# Minibinder substitutions against a bacterial 1,4-dihydroxy-2-naphthoyl-CoA hydrolase

Target hydrolase: MLKFKTKIRVRYADTDKMHFVYNGKYLEYFEVGRTELLRSTGLPYSALEKAGYQLPLMQAHVNYKYPAHYDDVLVIEATVSELYSAKVHIDYVISNEENNQLIATGYTDHLFIKENTKRPTKPPQIYIDALTPYFLNSLDNS

Starting binder: GRRRVNVGTSRLVRVDDDGDTYVVTVLVVEVDDRGRILSATFLQDLYVNGRRVPAPDRLPFSAREADAALRAAAR

Structure prediction before any mutation:
Amino acid sequence: MLKFKTKIRVRYADTDKMHFVYNGKYLEYFEVGRTELLRSTGLPYSALEKAGYQLPLMQAHVNYKYPAHYDDVLVIEATVSELYSAKVHIDYVISNEENNQLIATGYTDHLFIKENTKRPTKPPQIYIDALTPYFLNSLDNS
Amino acid sequence: GRRRVNVGTSRLVRVDDDGDTYVVTVLVVEVDDRGRILSATFLQDLYVNGRRVPAPDRLPFSAREADAALRAAAR
């Protein structure tokens, strides 16, 4: 499976008057995580766009476990577990780097569309090729 | 216990020579007895000239707008 960890520091602008992160901000943290996950394969979102594809967000889900606070360092782990599904499903785990406190979990669902038609399409071959190396280890040694 | 609140919104995103663009967002929030938000689900569709297309790779509203909607749903 494909996994990638990204670190961010909570900025003052991310927080309310009590210096806790806005609940809506975690969706932006998920975006950071999936953006860096795709970049780590050598095929960033910009390359998909240049190839004539978009990967729009259909659904986002957040479980709020423990509040993040100003100046925390958050570890965002994004995971893609399936390669060949028409729907791209990405799981997220956000934790505090200092103490490993679980902050949030969730997922996002995406569909590929071709930019010129605005119609859904199966994952393009350039995407499959970029991610395949991370799924070759799915062979069991049982 | 927990409760769930559905919040549906429509927003005109852009109007140009290609026609009207709207986002329909459904927000489902789970809260506890004290009004603490336990989870949130955002479902969205984009319409271009009345035709449904998948939405952009991010929500069409700011983190603060999303937070305000979540707080309103939790009341």

Nothing here is measured in a laboratory: every structure is computed, and every outcome is a model's prediction.

## The binder's helix and second strand

Step 1. Does D67->V, in the binder's helix, gain or lose predicted affinity compared with the starting design?

Prediction: It loses a great deal. D67 rests against target Y22 and hydrogen-bonds to the backbone of target N23. Valine's side chain cannot form that bond, which may be why the variant has no reliably modelled position on the target.

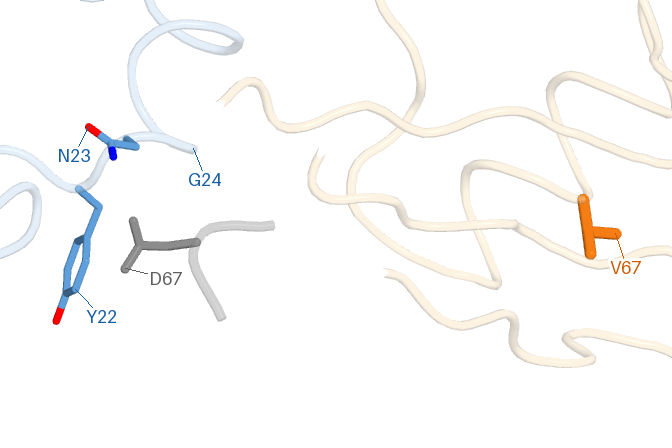
D67->V overlaid on the earlier pose near target Y22, N23 and G24, with the old side chain gray, the new one orange and target residues blue. Dashes in these pictures mark polar contacts in a single prediction; some don't hold up in repeat predictions, and the text doesn't count them.

Step 2. If only variants with better predicted binding are worth making, does A63->R, in the same helix, qualify?

Prediction: It doesn't; binding goes down. A63 lies against target K25, and its backbone hydrogen-bonds to target E28. Arginine could in principle pair with that glutamate, but the complex becomes too uncertain to show its contacts. A long side chain may not fit where a methyl group does.

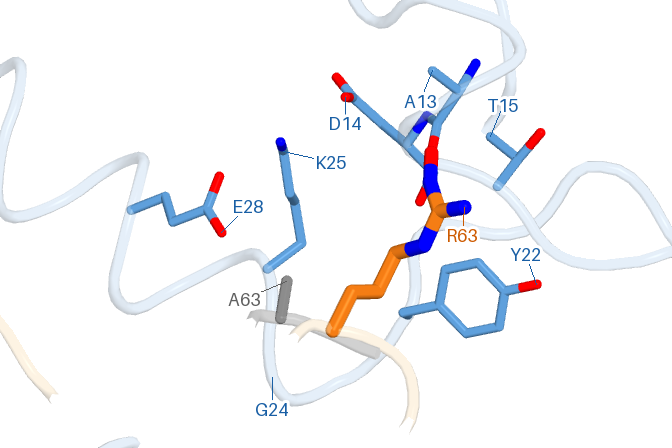
A63->R, shown with target residues including Y22, G24, K25 and E28.

Step 3. Is the expected effect of S10->V, in the binder's second strand, positive, negative or null?

Prediction: Positive. Neither serine nor valine keeps in touch with the target, so contacts do not explain the gain. Valine favors β-strands and might steady the binder's own fold. This variant becomes the running best, and V10 is carried forward.

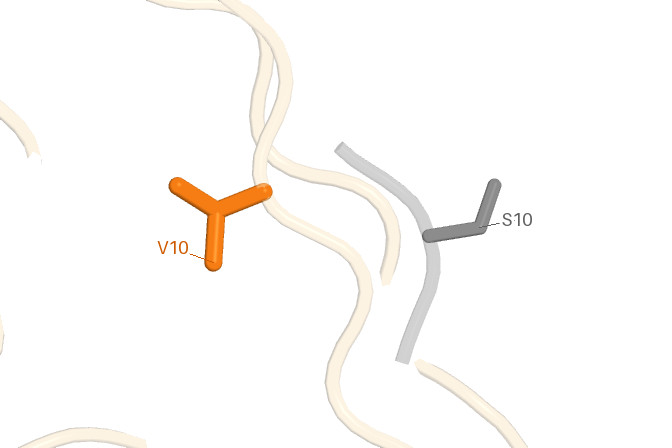
S10->V with the old binder overlaid on the new pose, and no target residue near enough to draw.

Step 4. Back in the binder's helix, is the R64->E variant predicted to bind more strongly than the running best?

Prediction: No, it probably binds more weakly. R64 lies against target Y22 and hydrogen-bonds to it, and glutamate does both as well. However, the neighboring binder residue A63 loses its backbone bond to target E28, so the helix may sit a little less well.

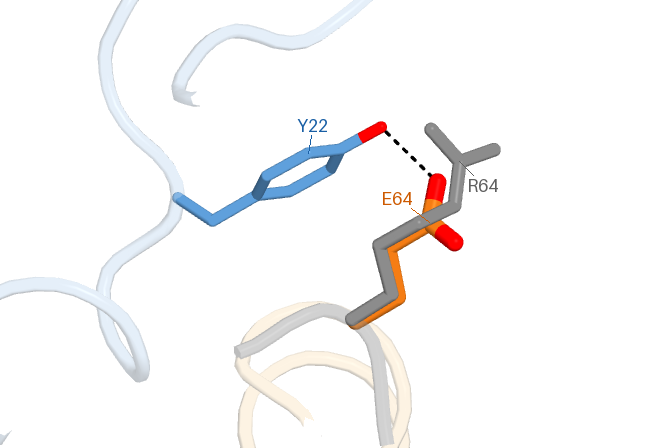
R64->E beside target Y22.

## The binder's loop and the adjoining helix

Step 5. Is D57->E, in the binder's loop, expected to be tolerated without loss of affinity?

Prediction: No, much affinity is lost. D57 forms a salt bridge and a backbone hydrogen bond with target R34, hydrogen-bonds to target H110 and leans on target Y45. Glutamate touches target Y45, L55 and P56 but makes none of those polar links. The charge is the same, so the extra methylene likely puts the carboxylate out of register with its partners.

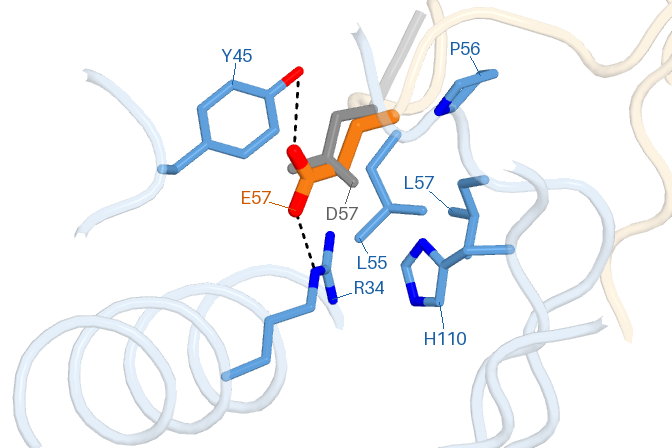
D57->E among target R34, Y45, L55, P56, L57 and H110.

Step 6. Does A55->F, in that loop, gain or lose predicted affinity against the running best?

Prediction: It loses affinity. Alanine only grazes target P56 and L57, and the much larger ring does no more. Elsewhere, binder A40 gains contact with target Y64, while binder Q44 loses its hydrogen bond to the backbone of target L57. The ring seems to add bulk without finding a surface to cover.

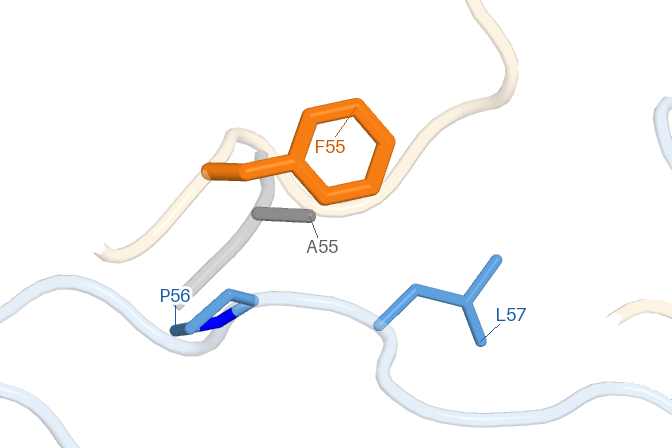
A55->F near target P56 and L57.

Step 7. With stronger predicted binding as the requirement, does A63->T in the binder's helix qualify?

Prediction: It doesn't; binding falls sharply. Threonine touches target G24 and E28 and hydrogen-bonds to E28, but gives up alanine's contact with target K25, and the binder shifts. In the binder's loop, P54 leaves target P56, and D57 loses both its backbone bond to target R34 and its contact with target Y45. Even a modest increase in size appears to unseat distant contacts.

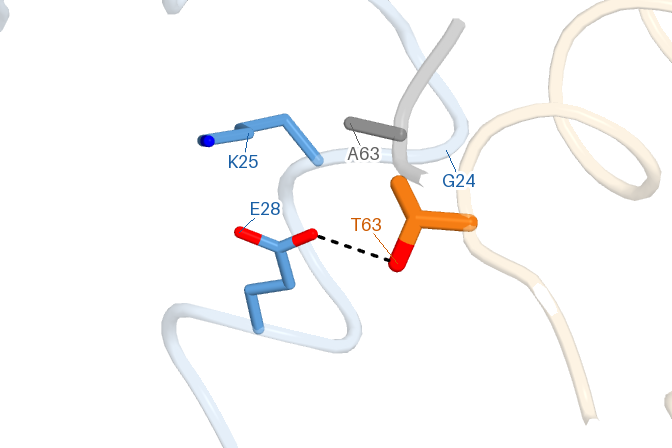
A63->T beside target G24, K25 and E28.

Step 8. Is the modelled effect of L59->E, in the binder's loop, positive, negative or null?

Prediction: Negative. Leucine nestles against target L27 and L57. Glutamate abandons that hydrophobic contact and brings a negative charge close to target E31, a likely source of repulsion. Binder P60 now reaches target L57, but binder P54 and D57 lose the same contacts as in step 7.

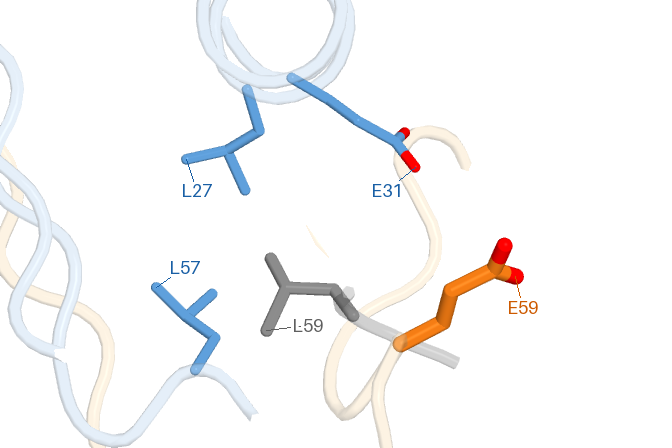
L59->E with target L27, E31 and L57.

Step 9. Is the D67->E variant, altered in the binder's helix, predicted to bind more strongly?

Prediction: No, it appears to bind more weakly. Like aspartate, glutamate touches target Y22 and bonds to the backbone of target N23, so local contacts do not explain the drop. Farther away, binder Q44 loses its bond to the backbone of target L57. Taken with the valine result, this suggests that both the carboxylate and its short reach matter.

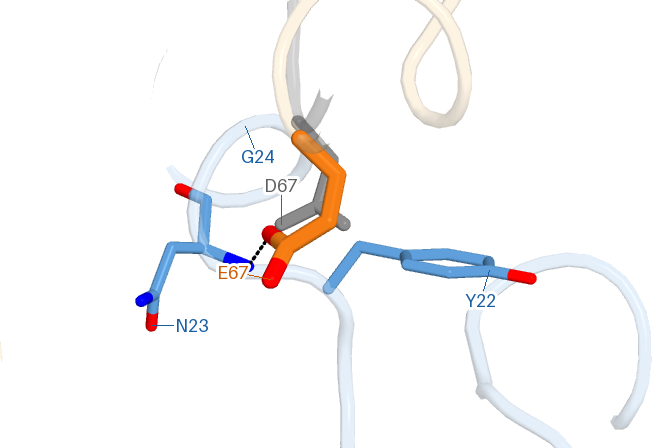
D67->E next to target Y22, N23 and G24.

Step 10. Does the binder's helix tolerate A63->K without loss of predicted affinity?

Prediction: No, the loss is large. In place of alanine's contacts, lysine lies against target L27 and E28 and forms a salt bridge with target E31. Meanwhile binder Q44 loses its hydrogen bonds to target L57 and M58, and binder P54 leaves target P56. Arginine, threonine and lysine all fare worse than alanine, which points to a shortage of room that new polar bonds cannot offset.

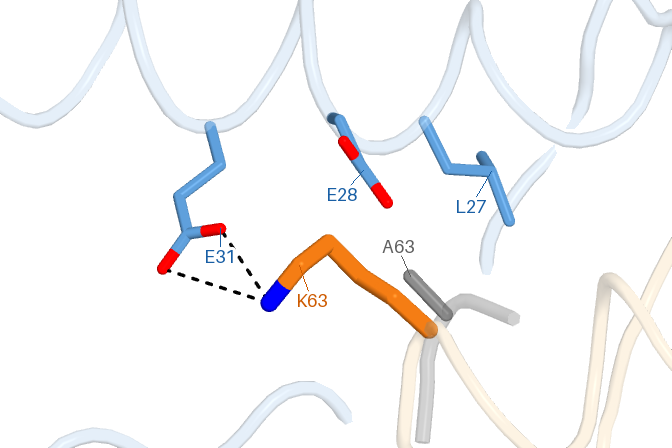
A63->K with the old binder overlaid on the new pose, near target L27, E28 and E31.

## The binder's fourth strand and helix

Step 11. Does F42->L, in the binder's fourth strand, gain or lose predicted affinity?

Prediction: It loses heavily. F42 pairs backbone to backbone with target A60 and sets its ring against target L27. Leucine keeps the pairing but no longer reaches L27. Binder A40 picks up target Y64, while binder Q44 loses its bond to target L57 and binder D57 leaves target Y45. Being hydrophobic is apparently not enough here; the ring's size and shape seem to count.

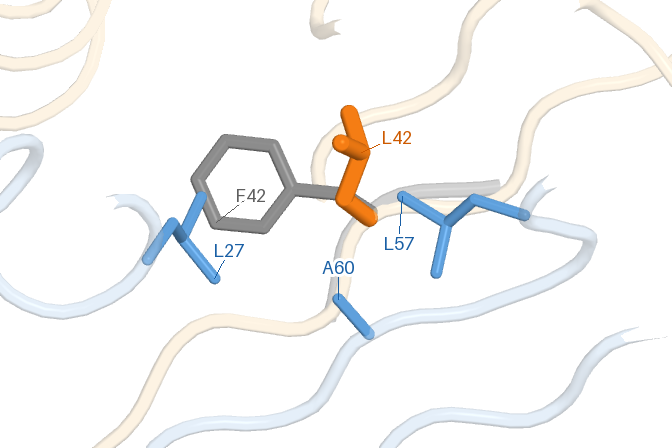
F42->L with target L27, L57 and A60.

Step 12. If a variant must improve predicted binding to be kept, does A40->Y, on the same strand, qualify?

Prediction: It doesn't; binding drops steeply. Tyrosine retains alanine's backbone bonds to target H61 and V62. It adds contacts with target N23, L27, V62 and Y64, plus a hydrogen bond to the backbone of N23. Binder D67 also gains a bond to target N23, while binder Q44 loses its bond to target L57. These mostly added contacts do not explain so large a drop, though the ring may crowd the interface.

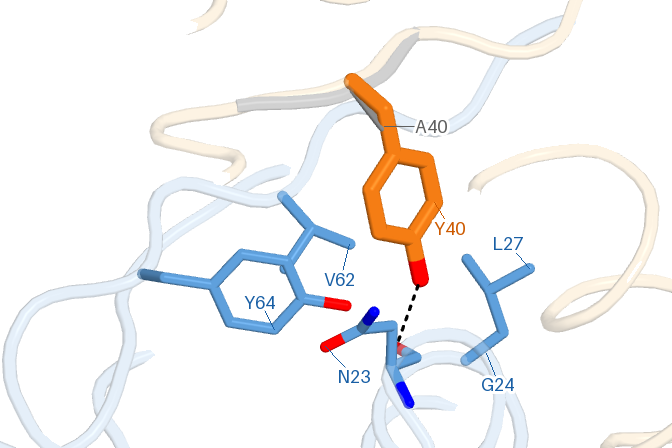
A40->Y among target N23, G24, L27, V62 and Y64.

Step 13. Is the computed effect of R64->Q, in the binder's helix, positive, negative or null?

Prediction: Negative. Arginine touches and hydrogen-bonds to target Y22, whereas glutamine holds no lasting contact with the target. Glutamate keeps those contacts and is still probably worse, so arginine's length or positive charge may offer something beyond the hydrogen bond.

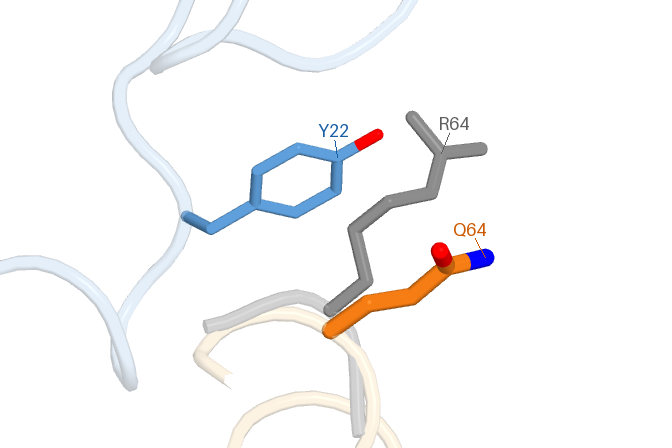
R64->Q beside target Y22.

Step 14. Is the S39->V variant, changed in the binder's fourth strand, predicted to bind more strongly?

Prediction: No, it appears to bind far more weakly. Serine sits against target N63, between binder residues whose backbones pair with the target's strand. The valine variant yields no trustworthy arrangement of the complex, so the cause is unclear. Despite valine's liking for strands, this spot may need something small or polar.

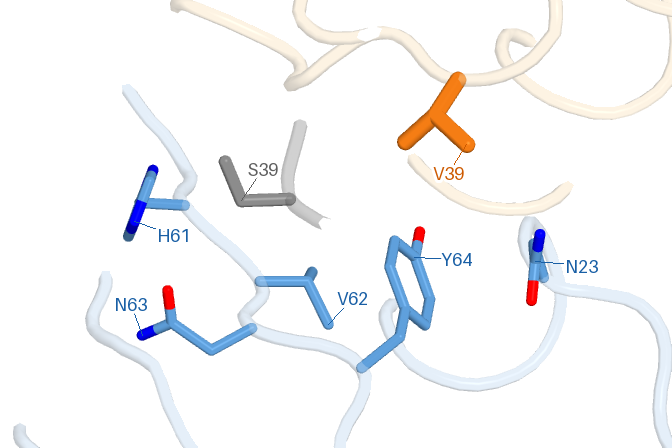
S39->V overlaid on the earlier pose, near target N23, H61, V62, N63 and Y64.

Step 15. Is L70->P, in the binder's helix, expected to leave affinity intact?

Prediction: No, affinity falls a long way. Leucine rests on target N23, while the proline variant cannot be placed on the target with confidence. Proline lacks the backbone NH that a helix uses for hydrogen bonding, so it plausibly distorts the helix as well as removing leucine's contact.

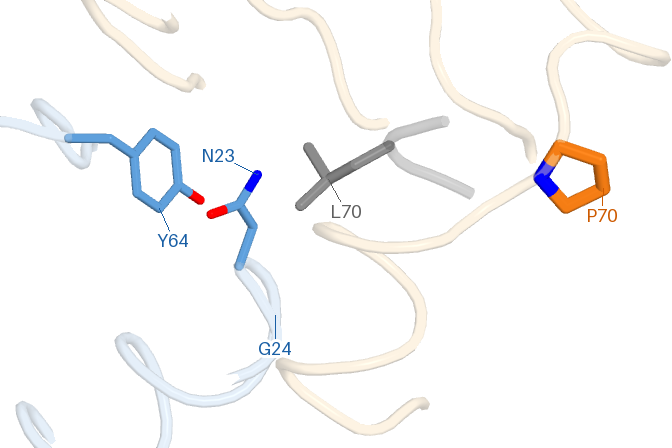
L70->P overlaid on the earlier pose, near target N23, G24 and Y64.

## The binder's loop and the helix face near target G24

Step 16. Does A55->Y, in the binder's loop, gain or lose predicted affinity relative to the running best?

Prediction: It loses affinity. Tyrosine, like alanine, only brushes target P56 and L57, and binder D57 loses its backbone bond to target R34. As with phenylalanine, the ring finds no real purchase and may disturb nearby contacts.

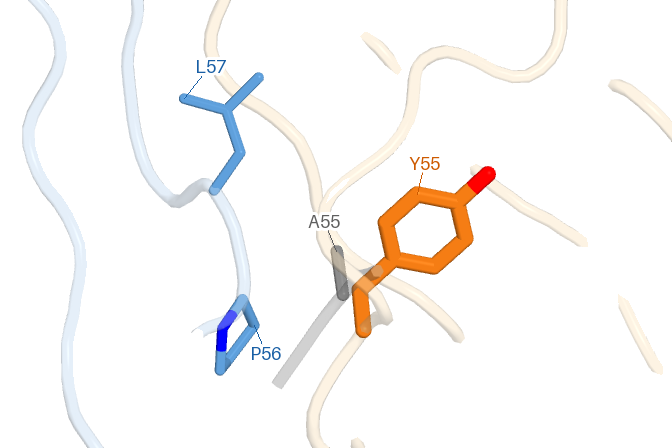
A55->Y near target P56 and L57.

Step 17. When only better predicted binding counts, does A66->I, in the binder's helix, qualify?

Prediction: It qualifies; binding goes up substantially. Alanine scarcely reaches target G24, but isoleucine settles against it, and binder F42 gains side-chain contact with target A60. Glycine has no side chain, so it likely leaves a hollow that the larger hydrophobic residue fills. This variant becomes the running best.

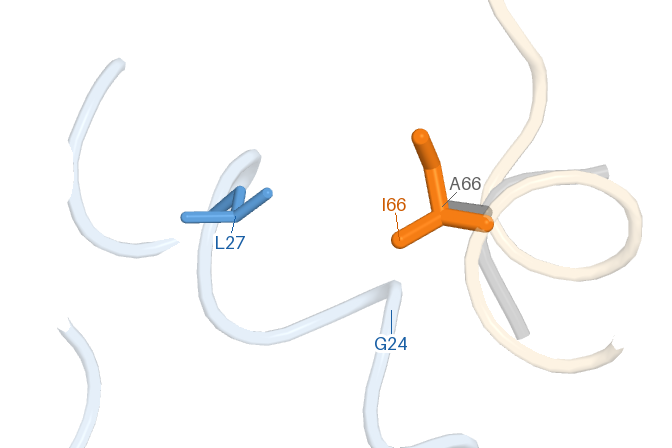
A66->I beside target G24 and L27.

## What this target wants from a binder

The best design overall carries S10->V and A66->I. It is predicted to bind far better than the starting design, with a confidently modelled interface.

Final binder: GRRRVNVGTVRLVRVDDDGDTYVVTVLVVEVDDRGRILSATFLQDLYVNGRRVPAPDRLPFSAREIDAALRAAAR

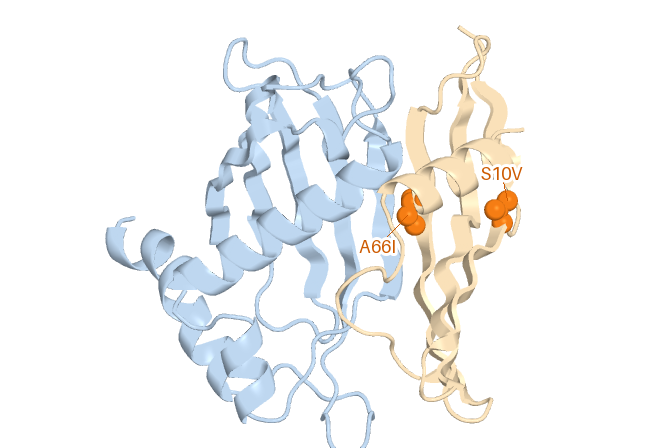
The whole final complex, with the target pale blue, the binder pale orange and the side chains that differ from the start as orange spheres.

The predictions favor a binder strand that pairs with the target's strand, through backbone bonds from binder L38, A40, F42 and Q44 to target Y64, V62, A60 and M58. Along it, they prefer small residues at 39 and 40, and phenylalanine at 42 against target L27.

In the binder's loop, they favor aspartate at 57, with the right reach for target R34 and H110, and hydrophobic leucine at 59 against target L27 and L57. In the helix, they favor tiny alanine at 63, isoleucine at 66 over target G24, arginine at 64 and aspartate at 67 by target Y22, and leucine at 70 on target N23. Away from the interface, valine at binder position 10 is preferred to serine.

The computed results argue against enlarging binder positions 39, 40, 55 or 63, lengthening the aspartates at 57 and 67, placing an acid at 59 near target E31, or putting proline in the helix. Added bulk is favored where it appears to fill a gap and leaves the strand pairing and the loop's contacts in place.